# Mutating a minibinder against a flavodoxin-like protein

The target is a flavodoxin-like domain-containing protein from an unclassified Lachnoclostridium.

Target sequence: MRICVIYESVTGNTRMLAEVIQKKYADMLTENPQEADVIFLGSWTDKGSFSEKMREQAEKIRGKKVFIFGTCGFGGSREYYERLFERAAALLDGSNEIIGHYYCQGKMPLSVKERYVFMLQEHPEDKRMQASLENFEEALTHPDQKDLDRLSELLDELKLA

Starting binder sequence: QADEMIMFMIFMQMIFEAPNKLSKEEFAEKFYEIVKRELPDLSEKEIKEAREYYIKMYPELFN

Computed backbone of the complex, before any changes:
């Protein structure tokens, strides 16, 4: 069995997930997607979807078992993570078999916090901006070790190795 | 509540990731398309009310 990991990471969050996968299947890795039996397909969240690069990659995959993974700055909603998964799954041709998925929160760049703080100067009682800042602070430590352990447990359940 | 926070996060991401300020019309069209895709259970009315609110409350963010 051969495994390929295809992902995009901008700030390192998605890379942390990819590294858990690569370490678990180190003896089974290939860099050639055409040689792979299983593809792990991962992206950071770009306006509620896979990045443009990863949407293009997803559309090329045919006849593979696919595990979908990603990160987003919004935390605390299993329902939202299911919607992110459903959109990523919809990119895949019907010849593929989706064998699992995993999403977790990831830290956001400092520039995001700076914009919320700037806007709060103009709108000091804005509850949406206050809640967004709270989510930013929660995200700072993510992906954390619990997130990585949860992914490792899901990988064990696949029984690929 | 989660849907409102997600819509607001989409709004802020669109504004600050755009290379230039969006017109109100460009924002309204793109925001509707993204939110309909991301939160398909929201009604057309809910999406339109949110975008009108953002335009009204944060006029300085648009051309």
């Amino acid at each position: 069995m051969r495994i390929c990991v295809i992902y995009e990471s901008v700030t390192g969050n998605t890379r942390m997930l990819a590294e858990v996968i690569q370490k678990k299947y180190a003896d089974m890795l290939t860099e050639n997607p055409q040689e792979a039996d299983v593809i792990f397909l991962g992206s950071w969240t770009d306006k509620g979807s896979f990045s443009e690069k990863m949407r293009e990659q997803a559309e090329k995959i045919r006849g593979k078992k696919v595990f979908i993974f990603g990160t987003c700055g919004f935390g605390g909603s299993r329902e939202y993570y299911e919607r992110l998964f459903e959109r990523a799954a919809a990119l895949l041709d019907g010849s593929n078999e989706i064998i699992g998925h995993y999403y977790c929160q990831g830290k956001m760049p400092l520039s995001v916090k700076e914009r919320y703080v700037f806007m709060l100067q103009e709108h000091p009682e804005d509850k949406r901006m206050q809640a967004s800042l709270e989510n930013f602070e929660e995200a700072l430590t993510h992906p954390d070790q619990k997130d990585l352990d949860r992914l490792s447990e899901l990988l064990d359940e696949l029984k690929l190795a | 509540q989660a849907d409102e926070m997600i819509m607001f996060m989409i709004f802020m991401q669109m504004i600050f990731e755009a290379p230039n300020k969006l017109s109100k019309e460009e924002f309204a069209e793109k925001f509707y398309e993204i939110v309909k895709r991301e939160l398909p259970d929201l009604s057309e009315k809910e999406i339109k009310e949110a975008r009108e609110y953002y335009i009204k409350m944060y006029p300085e963010l648009f051309n």

All structures and binding changes here are computed predictions, not measurements.

## Helix 1 and the C-terminal loop

Is there any binding benefit from I6H+Y58V in the binder?

Result: None. The pair is a predicted liability, so the starting design remains the baseline. There, I6 in helix 1 rests against target F74 and Y80, while Y58 in the loop touches target M119, H123 and M129 and hydrogen-bonds to D126. The candidate has no reliable modelled pose, so its contacts cannot be compared.

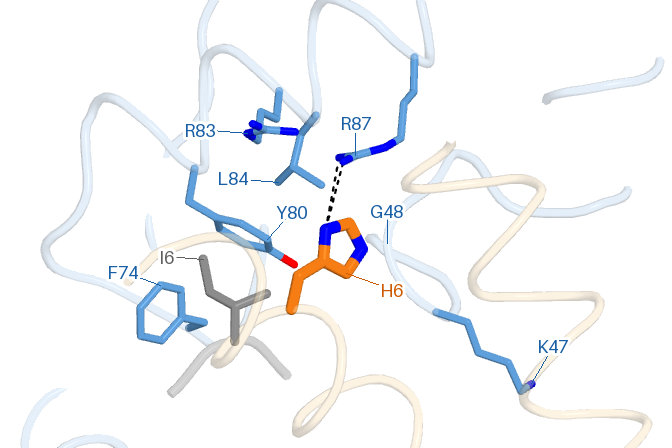
I6H near target F74, Y80 and R83, with the old side chain gray, the new one orange and target residues blue. Each close-up shows one of several predicted models, with close polar atoms joined by dashes; the text follows the consensus of the predictions, so the two can differ.

Is complex formation favoured or disfavoured by M9F+F16Y?

Result: Neither; predicted binding is about the same, and the baseline stays. Binder position 9 meets target F74 with either side chain. Binder Y16 trades target R115 and M119 for V112 and S111, hydrogen-bonding to the latter, in what may be an even exchange.

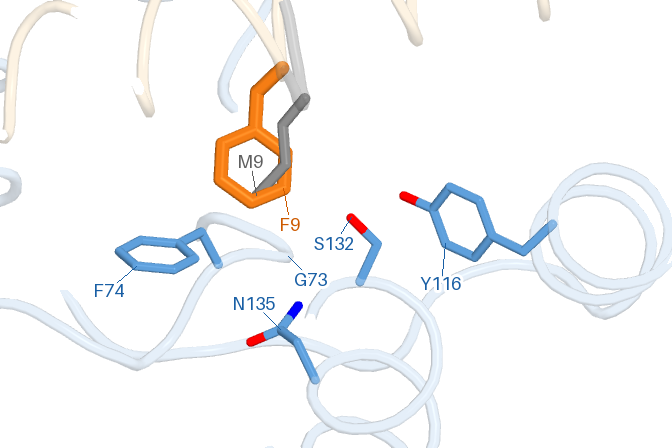
M9F with target F74, Y116, S132 and N135.

Would M5Y+L61P be preferred over the baseline for engaging the target?

Result: No; neither design is predicted to bind better, so the pair is dropped. In a shifted pose, binder Y5 keeps target F74 and swaps A131 for Y80. Binder P61 lets go of target M119, and binder Y58 loses its hydrogen bond, perhaps offsetting new contacts along helix 1.

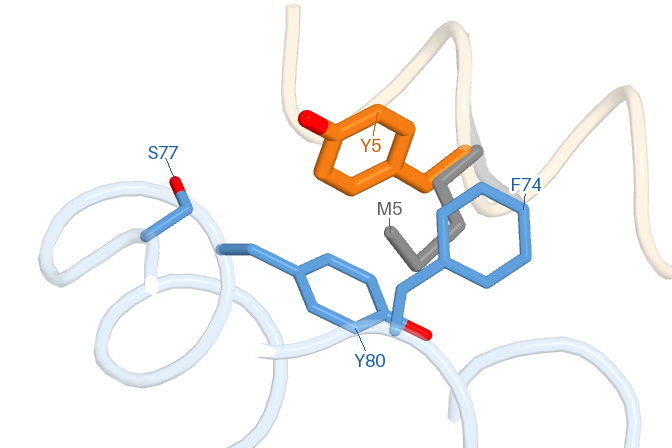
M5Y near target F74, S77 and Y80, with the old binder laid onto the new pose.

What is the verdict on A2L: tighter, looser or the same binding?

Result: Much tighter, by prediction, and A2L joins the baseline. The binder's alanine only grazes target F74, whereas leucine lies against target E79, Y80 and R83. Binder M5 and M9 also gain contact with target Y80. The larger nonpolar side chain probably covers surface that alanine cannot reach.

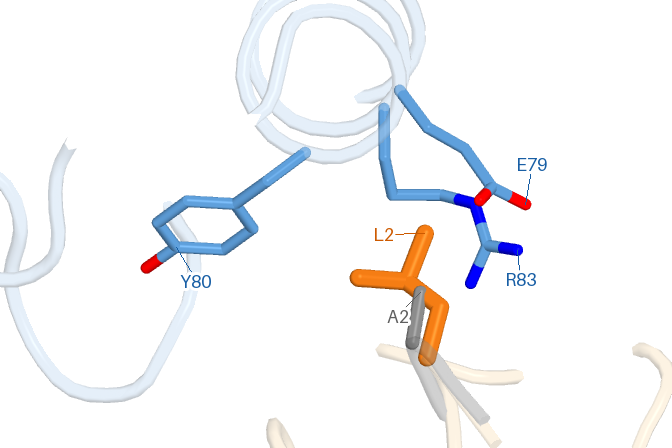
A2L with target E79, Y80 and R83, the old binder overlaid on the new pose.

If M5W+M12F were built, would it beat the baseline at binding?

Result: Probably not; they are modelled as even, and the baseline stands. Binder W5 keeps target F74 but trades Y80 for R128 and A131. Binder F12 keeps target Y116 but trades M129 for R115 and M119. The rings seem to redistribute packing without improving it.

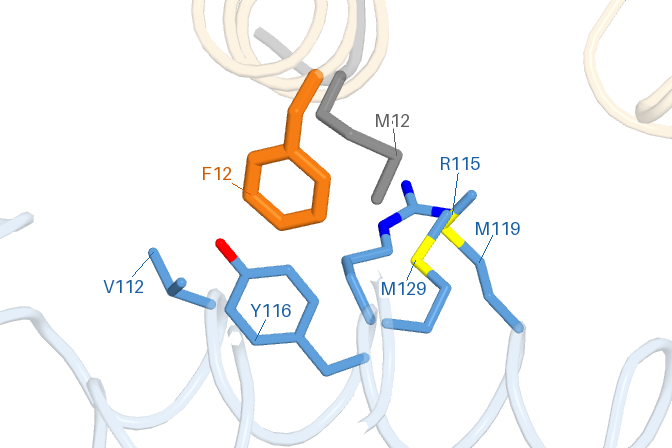
M12F among target R115, Y116, M119 and M129.

## Around target K47 and the R115–M129 stretch

Does E17L+I34T bring any binding benefit?

Result: None. It is a large predicted liability and is dropped. Binder E17 forms a salt bridge with target K47, and I34 in binder helix 2 leans on the same lysine. Both contacts disappear, which may outweigh any relief from removing a negative charge near target D46.

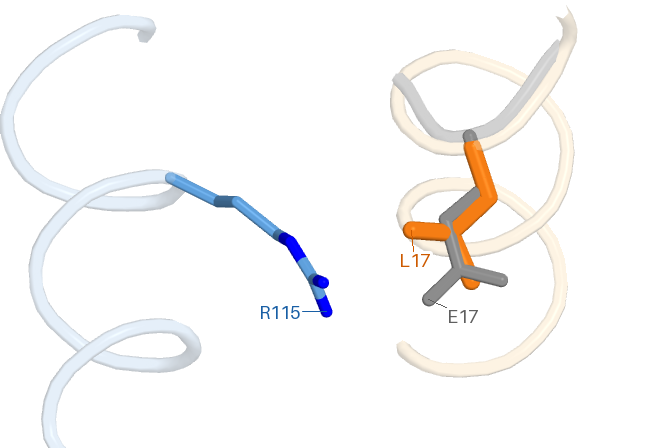
E17L near target R115, with the old binder superimposed on the new pose.

Does Y54V favour or disfavour complex formation?

Result: Formation is strongly disfavoured in the prediction, so Y54 stays. This tyrosine in binder helix 3 only brushes target R128, yet the candidate cannot be placed reliably. Direct contacts do not explain this; the ring may support the binder's own fold.

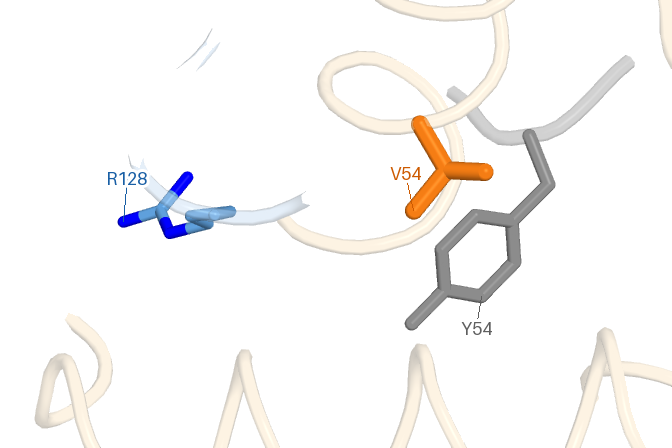
Y54V beside target R128.

Would M12I be preferred over the baseline?

Result: No, the baseline is predicted to bind better. Binder M12 reaches target Y116 and M129, while isoleucine meets R115 and M119 instead. A shorter side chain, branched near the backbone, may fit here less well than flexible methionine.

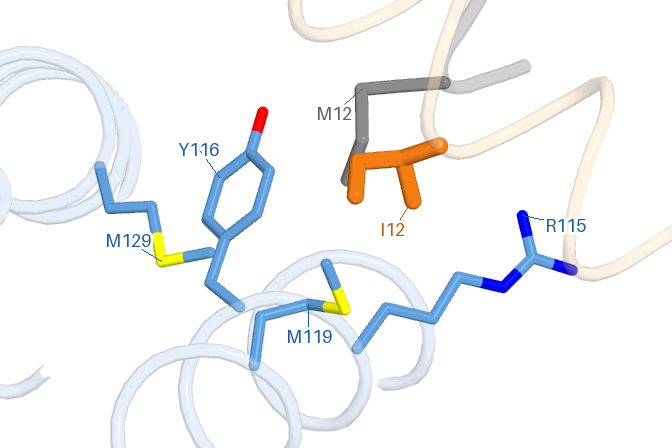
M12I with target R115, Y116, M119 and M129.

Is binding tighter, looser or the same with F8M+Y58H?

Result: Much looser, as modelled, and neither mutation is kept. Binder position 8 still touches target R128 and M129. Binder H58 retains target M119 but loses H123, M129 and the hydrogen bond to D126. This suggests the tyrosine matters, though its effect is not isolated.

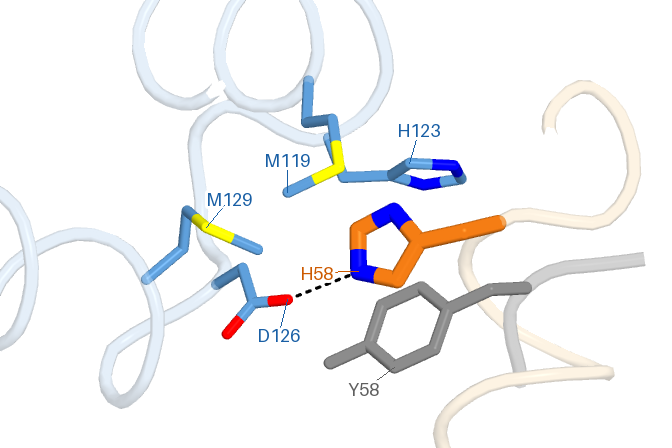
Y58H with target M119, H123, D126 and M129.

Assuming Q13W+E60L were built, would it outbind the baseline?

Result: Probably not; it is expected to fall far short. In the baseline, binder Q13 hydrogen-bonds to target D46 and the K47 backbone, and binder E60 to target H123. The hydrophobic replacements probably cannot reproduce these bonds, but there is no dependable pose to check.

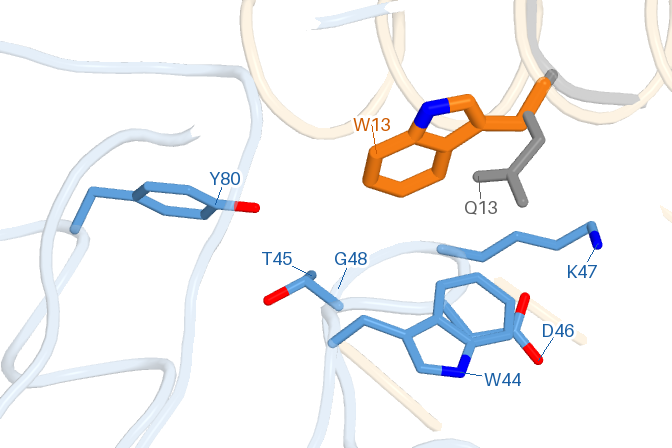
Q13W near target W44, D46, K47 and Y80.

Is there a binding benefit from I34Y+R37Q?

Result: None; it is a predicted liability and is set aside. The pose moves, binder Y34 leaves target K47, and binder Q37 lacks the backbone hydrogen bond to target R87. Removing a positive charge near target R55 apparently does not compensate.

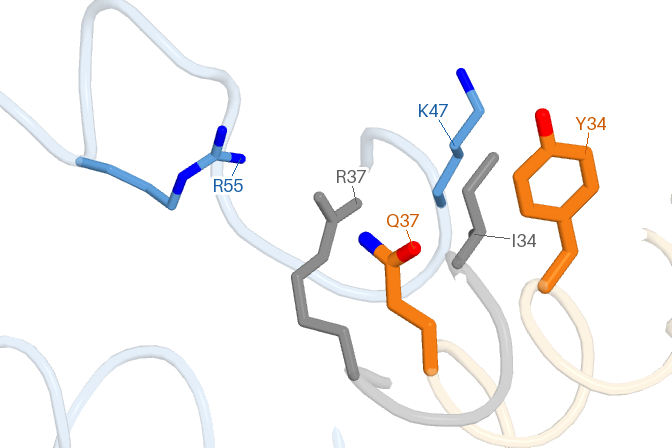
I34Y+R37Q with target K47 and R55.

## The contact face of helix 1 and its neighbouring helices

Is complex formation favoured or disfavoured by F16M?

Result: Favoured, in the prediction, and F16M joins A2L in the baseline. Binder F16 touches target R115 and M119, whereas methionine settles against V112, R115 and Y116. Its flexible chain may follow this target helix better than a rigid ring does.

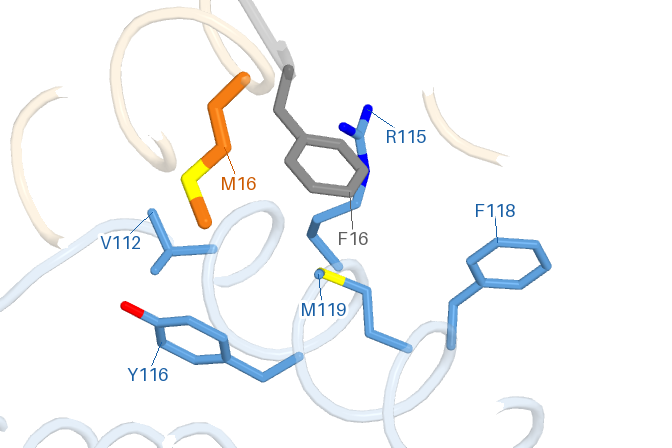
F16M among target V112, R115, Y116 and M119.

Would F8V+E38D be preferred over the baseline for engaging the target?

Result: Yes, it is predicted to bind better, and both mutations carry forward. Binder V8 still meets target R128 and M129. Binder D38 loses target S49, and a backbone hydrogen bond replaces the salt bridge to R87. The binder repositions, bringing its L2 onto target F74 and S77 and its E4 onto target R128. The gain may lie in that new fit, and neither mutation can be credited alone.

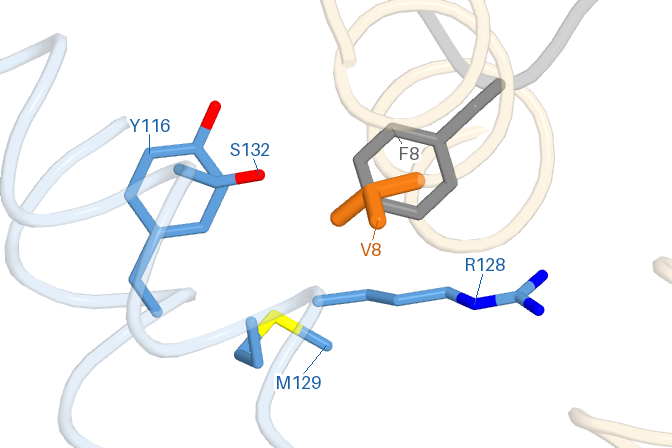
F8V with target Y116, R128, M129 and S132.

What is the verdict on M12W+M16F: tighter, looser or the same?

Result: Looser, by prediction, so both methionines stay. Binder W12 keeps target R115 but loses M129, while binder F16 adds target M119 to R115. Tryptophan may be too bulky, though undoing the helpful F16M could also explain the loss.

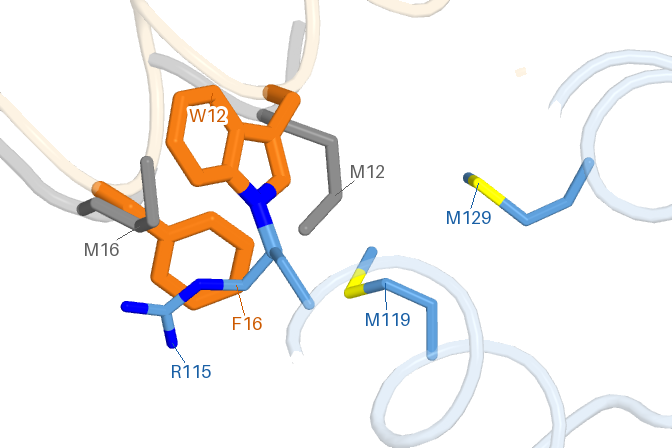
M12W+M16F with target R115, M119 and M129.

If Q13A+Y54W were built, would it beat the baseline?

Result: Probably not; its computed binding falls short. Binder Q13 by now only skims target K47, and alanine finds no lasting partner. Binder position 54 goes from grazing target R128 to resting on M119. The pose also changes, and binder L2 loses target F74, S77 and Y80, a plausible cost.

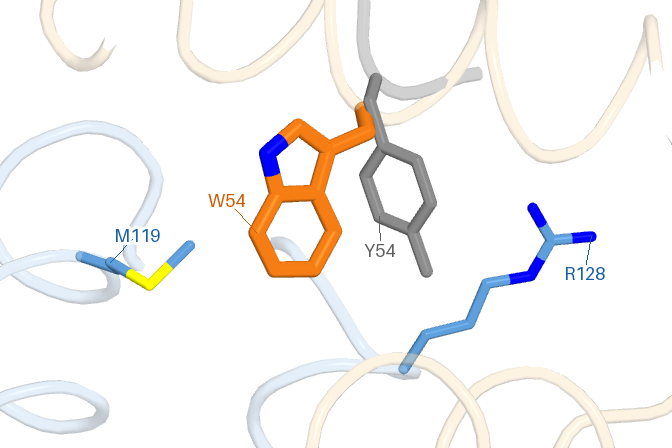
Y54W near target M119 and R128.

Does L2K+V8I offer any binding benefit?

Result: None. It is a large predicted liability, and the baseline holds. Binder I8 keeps valine's partners, but binder K2 leaves target F74 and Y80, staying on S77 and hydrogen-bonding to the G75 backbone. A charged side chain is probably a poor substitute for leucine against those rings.

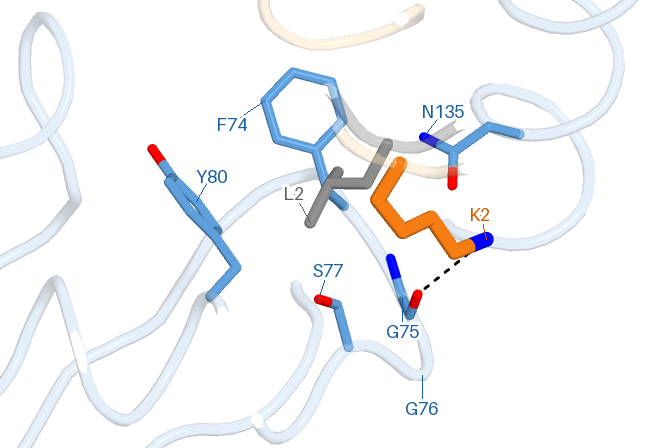
L2K with target F74, G75, S77 and Y80.

Does Q13N+D38E favour or disfavour complex formation?

Result: Formation is predicted to be favoured, and this candidate becomes the baseline. Where binder Q13 hardly reaches target K47, the shorter N13 hydrogen-bonds to target R115. Restored binder E38 keeps the backbone bond to target R87 and adds contact with K47. Either gain may outweigh losses elsewhere, including the salt bridge from binder D3 to target R83.

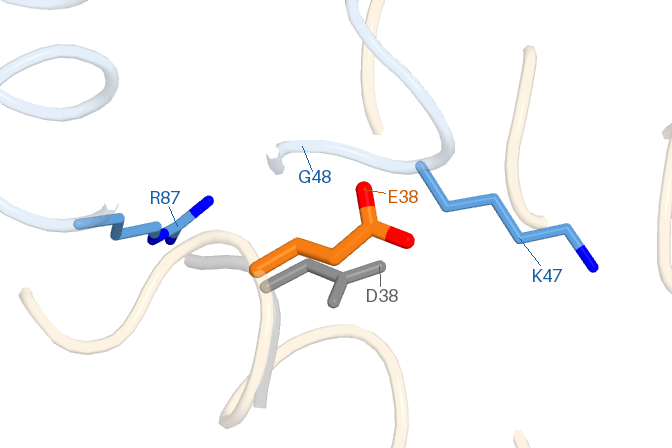
D38E with target K47, G48 and R87.

Would V8H+M57L be preferred over the baseline?

Result: No, the baseline is predicted to bind far better. Its V8 touches target R128 and M129, and its M57 lies along target H123, E125 and D126, with a backbone hydrogen bond to H123. Polar histidine or branched leucine might disturb these contacts, but without a trustworthy pose the cause stays open.

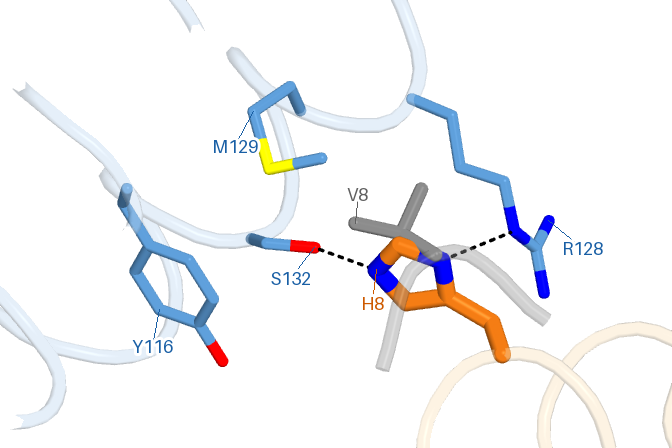
V8H near target Y116, R128, M129 and S132.

## The whole interface

The best design carries A2L+F8V+Q13N+F16M, with position 38 back at glutamate. Its interface is modelled confidently, and it is predicted to bind far better than the start.

Final binder sequence: QLDEMIMVMIFMNMIMEAPNKLSKEEFAEKFYEIVKRELPDLSEKEIKEAREYYIKMYPELFN

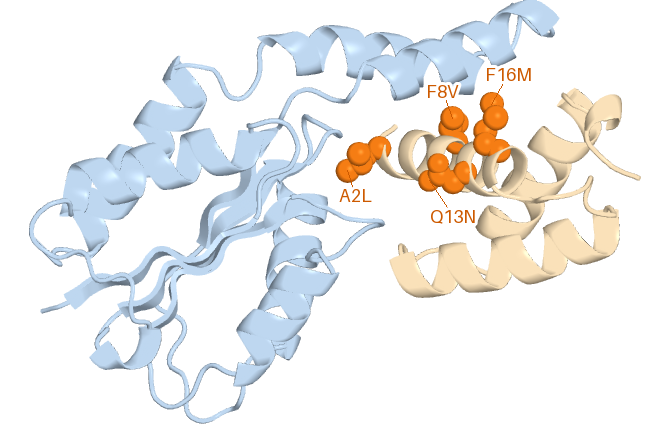
The final complex, with the target pale blue, the binder pale orange and side chains that differ from the start as orange spheres.

The predictions favour a nonpolar face on binder helix 1. Its L2, M5, I6 and M9 cover the target's F74 and Y80 patch, with leucine at position 2 the clearest single gain. Binder V8, M12 and M16 meet the target's R115–M129 stretch, where a small hydrophobic residue serves at position 8 and flexible methionines suit 12 and 16.

Polar contacts surround this face: binder N13 with target R115, binder E17 and E38 with target K47, and binder Y53, M57, Y58 and E60 with the target's H123–D126 loop. The predictions favour keeping these, along with binder I34, R37 and Y54.

They argue against isoleucine at binder position 12 and valine at 54. Less certainly, since the evidence comes from paired mutations, they disfavour charged or polar residues at 2, 6 and 8, tryptophan at 12, hydrophobic replacements at 13, 17 and 60, and smaller side chains at 58.